The starting design was a 64-residue helical minibinder set against a putative nucleic acid-binding protein with a PIN domain, from Nitrosomonadales. Every structure and binding outcome described here was computed, not measured.

Target sequence: MPAKAFIDTNIVIYSLGPNSAKATLAAPLFADHPTISTQVLSETANVARKKLAMPLSEIGKLLAMLEATCRVEIVTPATMHRALDISGRHGFSWFDSLIVASALEAGCDALYTEDLQHGQVLEGKLTVTNPFSV

Starting binder: MKSQFEKQLEAVLNAKDPKEKLKYFDEFDDLIKKQGLKPSTPVDSMIMPLIKAQKKKLLKKLSQ

The binder made contact mainly through its first and third helices. On helix 1, Glu6 formed a salt bridge with target Lys61, while Leu9 and Leu13 rested on target Met65 and Ala68. Just before helix 3, Thr41 hydrogen-bonded to target Lys61.

Along helix 3, Val43, Met46, Ile47 and Leu50 covered a largely nonpolar surface that included the target's Phe30, Met54, Leu62 and Met65. Binder Gln54 hydrogen-bonded to the backbone of target Phe30 and Thr69. Salt bridges joined binder Asp44 to target Lys61, and binder Lys61 to target Asp32.

Each candidate added mutations to the best design so far, called the parent.

## Candidate 1: L13F+A53G

Relative to the parent, L13F+A53G made a far poorer predicted binder. Leu13 had lain against target Ala68, and Ala53 against target Ala31, but the candidate could not be placed reliably. A rigid phenyl ring may have fitted badly, or glycine may have loosened helix 3.

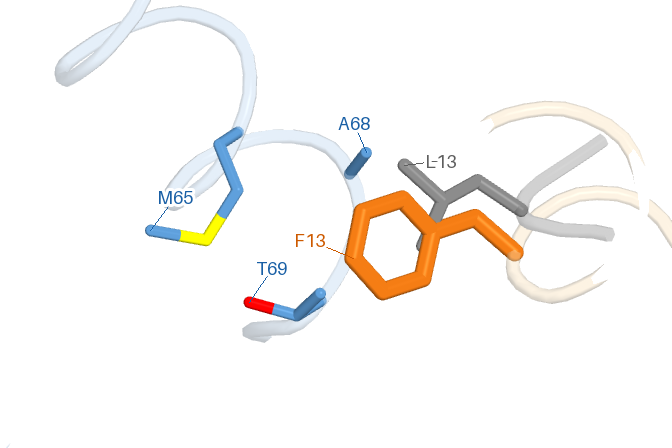
L13F near target Met65, Ala68 and Thr69, with the old side chain gray, the new one orange and target residues blue. The close-ups each come from a single predicted structure, whose polar contacts are dashed; only those that persist from model to model count as bonds in the text.

## Candidate 2: L13N+L50Q

Due to L13N+L50Q, the modelled interaction was severely undermined. Leu13 had touched target Ala68, and Leu50 had covered target Ser15, Ala27 and Phe30. With both replaced by amides, no dependable pose emerged. Polar groups are costly to bury without hydrogen-bond partners, which plausibly mattered here.

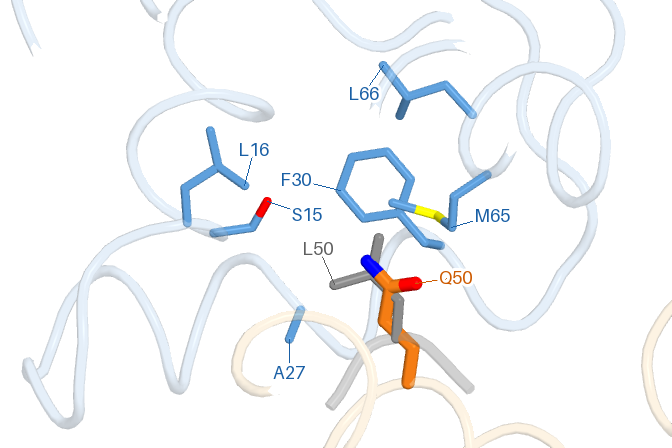
L50Q with target Ser15, Leu16, Ala27, Phe30, Met65 and Leu66.

## Candidate 3: P42R+Q54M

In the presence of P42R+Q54M, predicted binding was greatly enhanced, and this became the parent. Pro42, at the start of helix 3, had only grazed target Glu58. Arg42 lay along target Leu52 and Met54 and hydrogen-bonded to the backbone of target Leu16. Its own backbone, which unlike proline's has an amide hydrogen, bonded to target Glu58. At binder position 54, methionine gave up glutamine's hydrogen bonds but stayed against target Ala31.

The pose also shifted. Binder Met1 and Val43 gained backbone hydrogen bonds to target Lys61 and Glu58, respectively, while Thr41 lost its bond to target Lys61. Binder Met46 now sat on target Ser15, Leu16, Phe30 and Met65. Arginine offered the more obvious explanation, though neither mutation was tried alone.

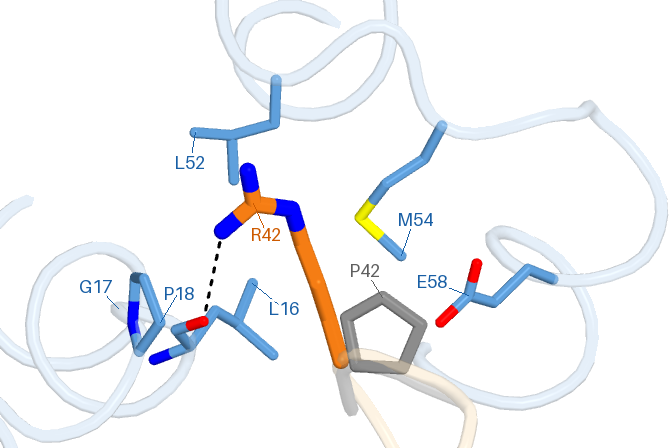
P42R with target Leu16, Gly17, Pro18, Leu52, Met54 and Glu58, the old binder laid onto the new pose.

## Candidate 4: L9V+R42L

The expectation for L9V+R42L was much weaker binding. No trustworthy complex was obtained. Valine shortened the side chain that had met target Met65, and leucine could not reproduce the hydrogen bond from Arg42 to target Leu16. Either change might have unsettled the binder.

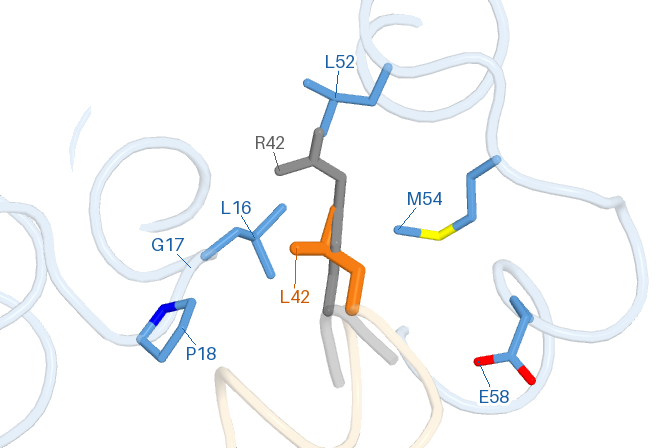
R42L beside target Leu16, Leu52, Met54 and Glu58.

## Candidate 5: M1F+R42I

Computed binding placed M1F+R42I below the parent. At the binder's N-terminus, Phe1 kept the backbone hydrogen bond to target Lys61. Ile42 retained the backbone bond to target Glu58 and touched target Leu16 and Met54, but lost arginine's hydrogen bond to Leu16 and its reach to Leu52. This suggested that arginine's length and polar tip both contributed.

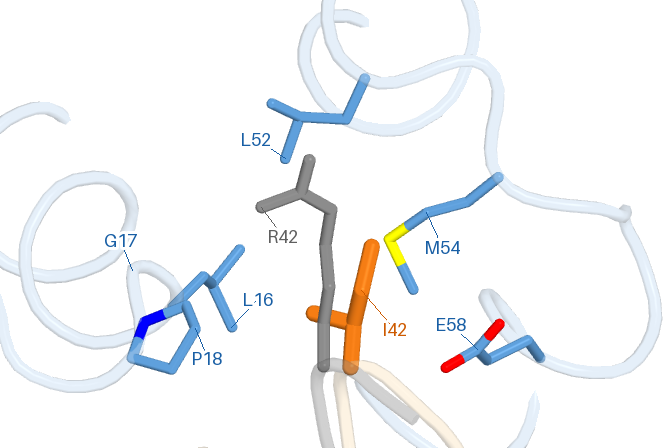
R42I among target Leu16, Leu52, Met54 and Glu58.

## Candidate 6: E6R+M46G

If tested, E6R+M46G would be expected to finish far behind the parent. Its position on the target was uncertain. Arginine put a positive charge where Glu6 had paired with target Lys61, and glycine removed the side chain that had spanned target Ser15, Leu16, Phe30 and Met65. Repulsion and an unfilled hollow were both plausible costs.

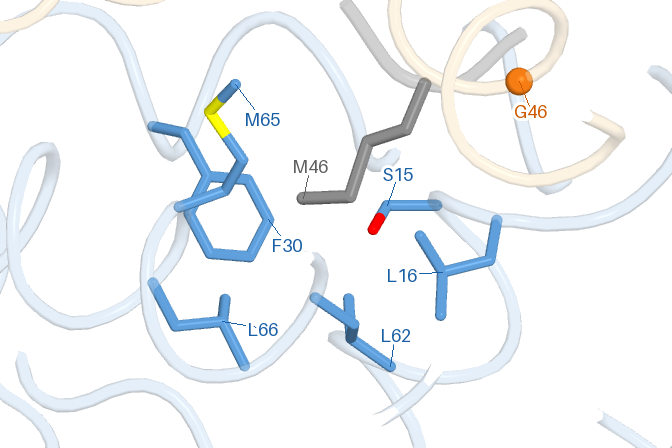
M46G with target Ser15, Leu16, Phe30, Leu62, Met65 and Leu66.

## Candidate 7: L9K+K57R

Compared with the parent, L9K+K57R gave a much poorer binder in the predictions, with no convincing pose. Lys57, late in helix 3, had formed a salt bridge with target Asp32, which arginine could in principle preserve. Suspicion therefore fell more on Lys9, a charge in place of the leucine against target Met65.

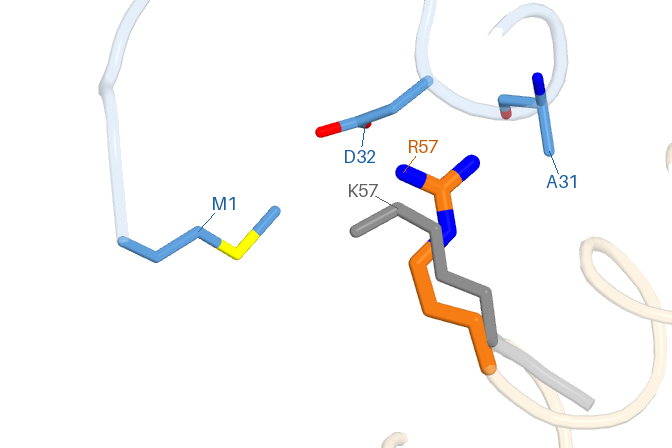
K57R near target Met1, Ala31 and Asp32, the variant laid onto the earlier design's pose.

## Candidate 8: L13Y+R42T

With L13Y+R42T, the predicted interaction was badly undermined. Leu13 had contacted target Ala68 and Thr69, whereas tyrosine met His33 and Thr69. Thr42 kept the backbone bond to target Glu58 and touched target Leu16 and Met54. Like isoleucine, however, it neither reached Leu52 nor hydrogen-bonded to Leu16, again suggesting that a short side chain served this site less well.

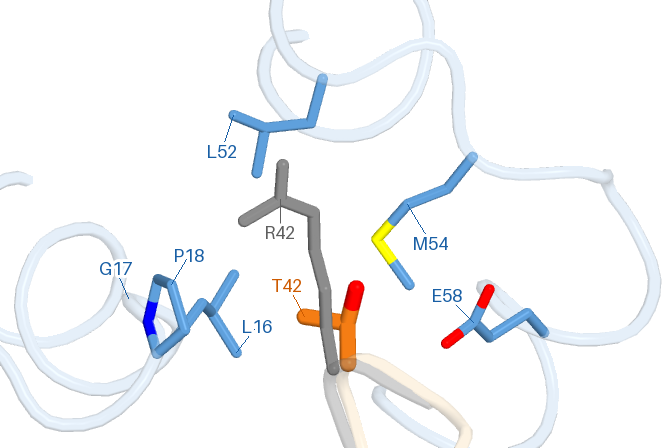
R42T facing target Leu16, Leu52, Met54 and Glu58.

## Candidate 9: E6A+L9I

With E6A+L9I present, modelled binding appeared greatly diminished, and no reliable arrangement was found. Alanine removed the charge that had paired with target Lys61. Isoleucine kept position 9 nonpolar but changed the shape that had met target Met65. Together they may have weakened the hold of helix 1.

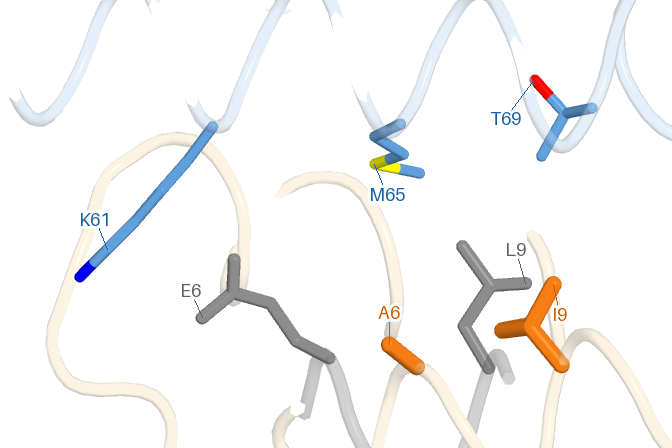
E6A and L9I with target Lys61, Met65 and Thr69.

## Candidate 10: L13Y+L50V

The forecast for L13Y+L50V was weaker binding. Tyr13 kept leucine's contacts with target Ala68 and Thr69 and added a hydrogen bond to target His33. Val50 stayed on target Phe30 but exchanged Ala31 for Ala27, and binder Thr41 gained a hydrogen bond to target Glu58. The contacts did not readily explain the decline, although valine's smaller size and lower helix preference may have contributed.

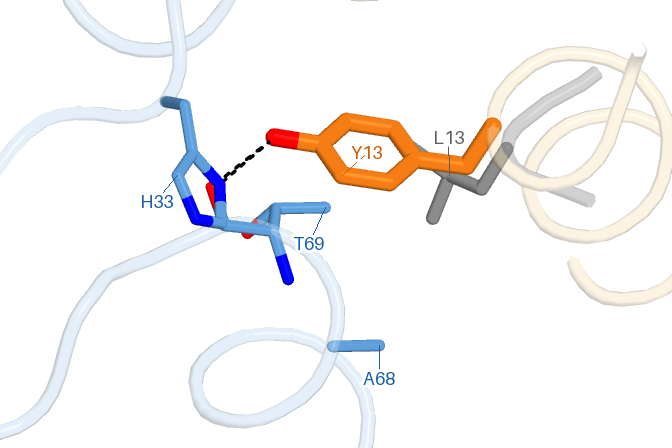
L13Y beside target His33, Ala68 and Thr69.

## Candidate 11: L50F+K57E

L50F+K57E ranked far below the parent in predicted binding. The complex was too uncertain for new contacts to be read. Phenylalanine added bulk where Leu50 had fitted against target Phe30 and Ala31. Glutamate replaced the salt-bridge partner of target Asp32 with a like charge, so crowding, repulsion or both could have been responsible.

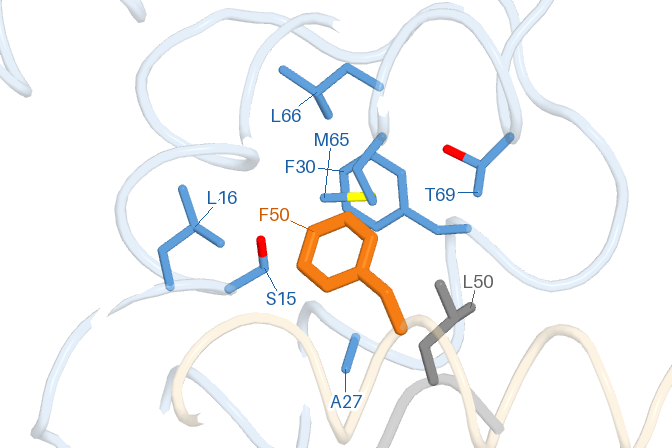
L50F with target Ser15, Leu16, Ala27, Phe30, Met65, Leu66 and Thr69.

## Candidate 12: L13M+M46V

In an experiment, L13M+M46V would be predicted to trail the parent. Met13 kept target Thr69 but lost Ala68. Val46 still touched target Leu16 and Met65, yet no longer reached Ser15 or Phe30. Both sites stayed nonpolar but covered less of the target, a loss that a new hydrogen bond from binder Thr41 to target Glu58 apparently did not offset.

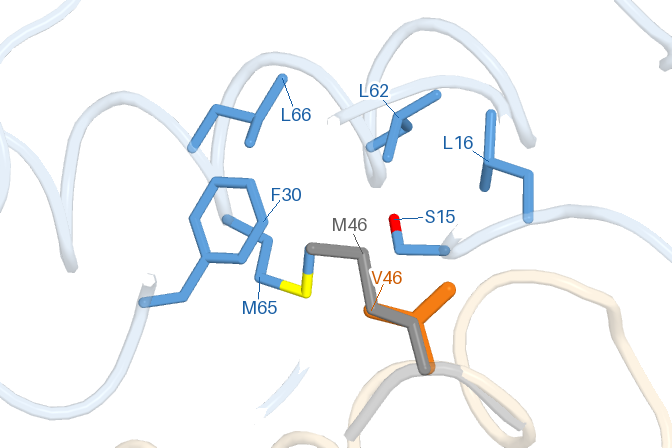
M46V among target Ser15, Leu16, Phe30, Leu62, Met65 and Leu66.

## Candidate 13: E6R+L13K

Against the parent, E6R+L13K produced a far poorer modelled binder. Arg6 lost glutamate's salt bridge and merely brushed target Lys61 and Ala64. Lys13 traded leucine's packing on target Ala68 and Thr69 for a hydrogen bond to the Ala68 backbone. That bond, and another from binder Thr41 to target Glu58, seemed poor compensation for the lost charge pairing and nonpolar contact.

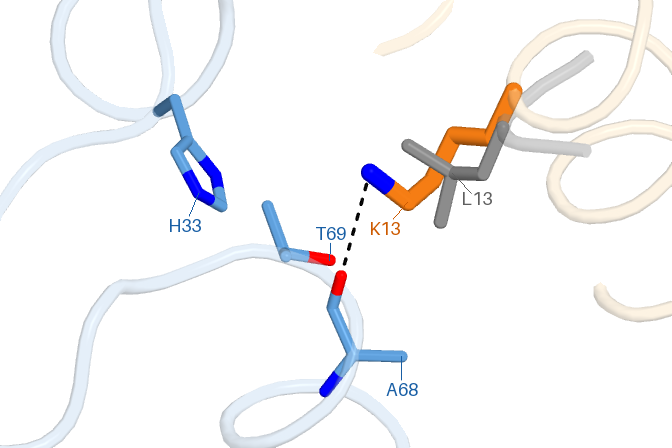
L13K near target His33, Ala68 and Thr69.

## Candidate 14: E6I+L9T

Owing to E6I+L9T, the computed interaction was strongly undermined. Ile6 lay against target Lys61 and Met65 but could form no salt bridge, while Thr9 still touched Met65, as leucine had. Elsewhere, binder Arg42 lost its hydrogen bond to target Leu16, and Thr41 gained one to target Glu58. Nonpolar contact at position 6 did not appear to substitute for charge.

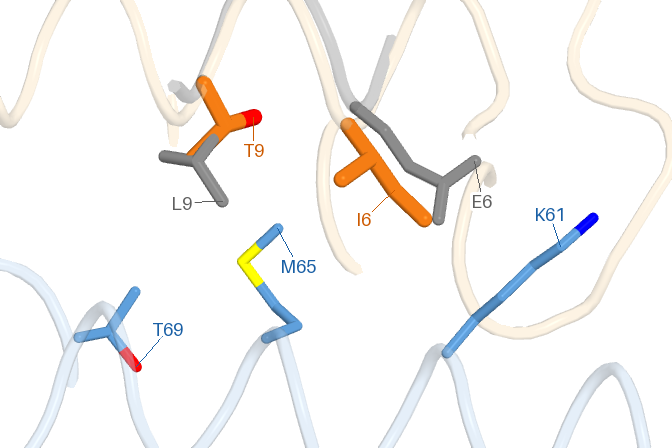
E6I and L9T against target Lys61, Met65 and Thr69.

## Candidate 15: E6D+M46Q

In the presence of E6D+M46Q, predicted binding fell sharply, and the binder had no well-defined placement. Aspartate kept the charge that had faced target Lys61, on a shorter side chain. Glutamine resembled methionine in length but brought an amide to the site lined by target Leu16, Phe30 and Met65, probably an unfavorable place to bury it.

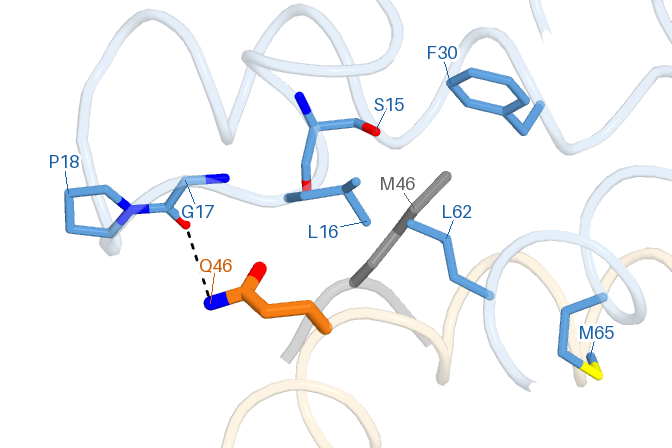
M46Q with target Ser15, Leu16, Gly17, Pro18, Phe30, Leu62 and Met65.

## Candidate 16: M46Y+L50M

The estimate was that M46Y+L50M greatly weakened binding. Tyr46 met target Leu16, Gly17 and Met54, leaving methionine's contacts with Ser15, Phe30 and Met65 behind. Met50 kept target Phe30 but lost Ala31. The pose shifted, binder Arg42 switched its hydrogen bond from target Leu16 to Leu52, and Thr41 replaced Met1 in bonding to target Lys61. The ring may not have fitted the space that flexible methionine filled.

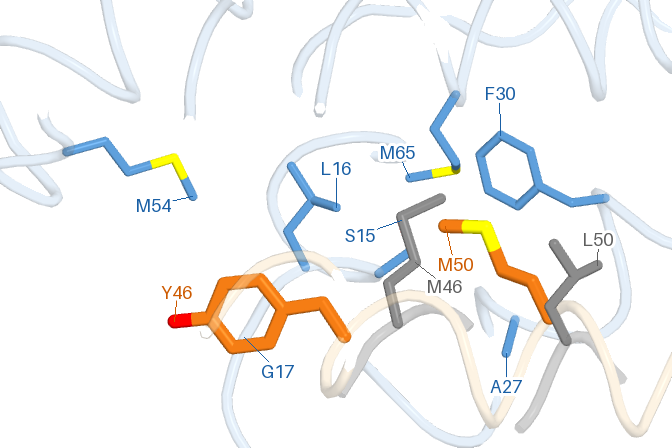
M46Y and L50M with target Ser15, Leu16, Gly17, Ala27, Phe30, Met54 and Met65.

## Candidate 17: E6D+T41E

The predictions put E6D+T41E far below the parent. Asp6 preserved the salt bridge to target Lys61, and binder Glu41 and Asp44 also paired with that lysine. However, Glu41 brought a negative charge close to target Glu58, where neutral threonine had rested. In the shifted pose, Arg42 lost its hold on target Leu16 and Met54, and Met1 lost its hydrogen bond. Repulsion and displacement may have outweighed the added salt bridges.

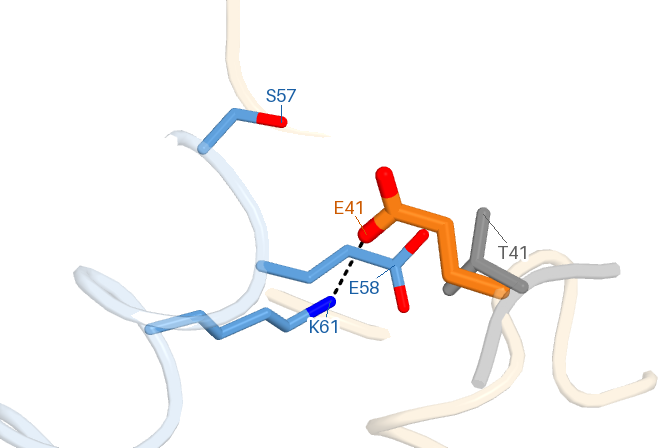
T41E with target Ser57, Glu58 and Lys61, the old binder laid onto the new pose.

## Candidate 18: S40E+P49Q

If tested, S40E+P49Q would be expected to come out ahead of the parent, so both mutations were kept. Neither serine nor glutamate at loop position 40 made lasting contact with the target. Gln49 rested on target Ala27, as proline had, and binder Leu9 lost contact with target Met65. The contacts therefore did not explain the gain. Removing a proline from within helix 3 may have steadied it, but that effect was not isolated.

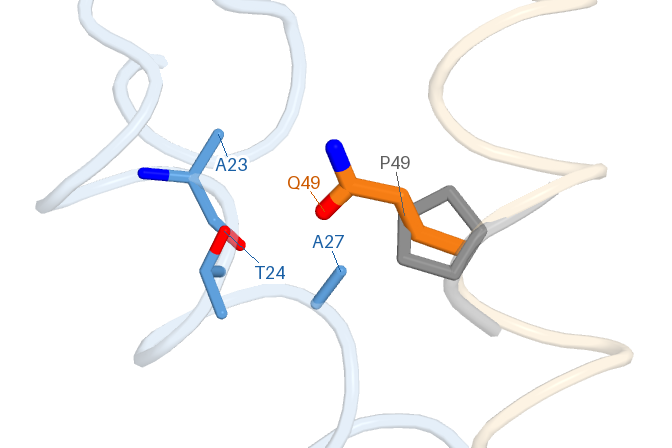
P49Q near target Ala23, Thr24 and Ala27.

## The final design

The best design overall carried S40E+P42R+P49Q+Q54M. It had a confidently modelled interface and far better predicted binding than the start.

Final binder: MKSQFEKQLEAVLNAKDPKEKLKYFDEFDDLIKKQGLKPETRVDSMIMQLIKAMKKKLLKKLSQ

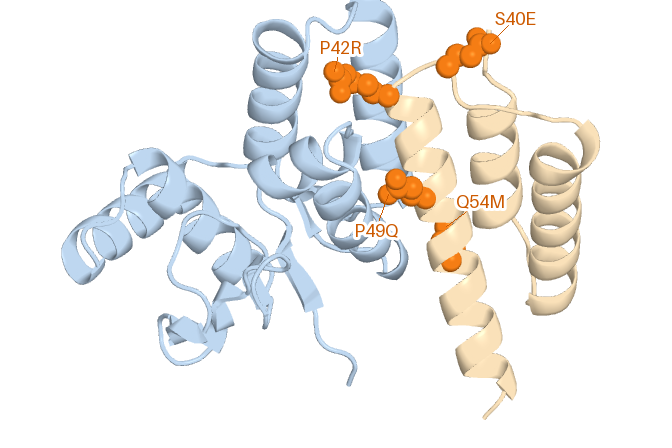
The whole final complex, with the target pale blue, the binder pale orange and side chains that differ from the start as orange spheres.

## What the predictions favor

Because mutations came in pairs, preferences at single positions remain inferences. The predictions favored helix 3 as the main binding surface. At its start, they preferred a long side chain with a hydrogen-bonding tip: Arg42 lay on target Leu16, Leu52 and Met54 and, in the final model, bonded to the Gly17 backbone. The backbones of binder residues 42 and 43 engaged target Glu58.

In the middle, the favored side chains were nonpolar and closely sized: Val43 against target Leu62, flexible Met46 across target Ser15, Leu16, Phe30 and Met65, and Leu50 on target Phe30 and Ala31. Leu13 added packing on target Ala68 and Thr69. Complementary charges flanked this core, with binder Glu6 meeting target Lys61 and binder Lys57 meeting target Asp32. Glu40, Gln49 and Met54 belonged to the best binder, though their separate contributions were unresolved.

The predictions argued against shortening Arg42, placing polar, smaller or aromatic residues at binder positions 46 and 50, and replacing Glu6, Leu9 or Leu13. They also disfavored pairs that brought a like charge near target Asp32, Glu58 or Lys61. Extra hydrogen bonds or salt bridges did not rescue candidates that had lost the parent's fit.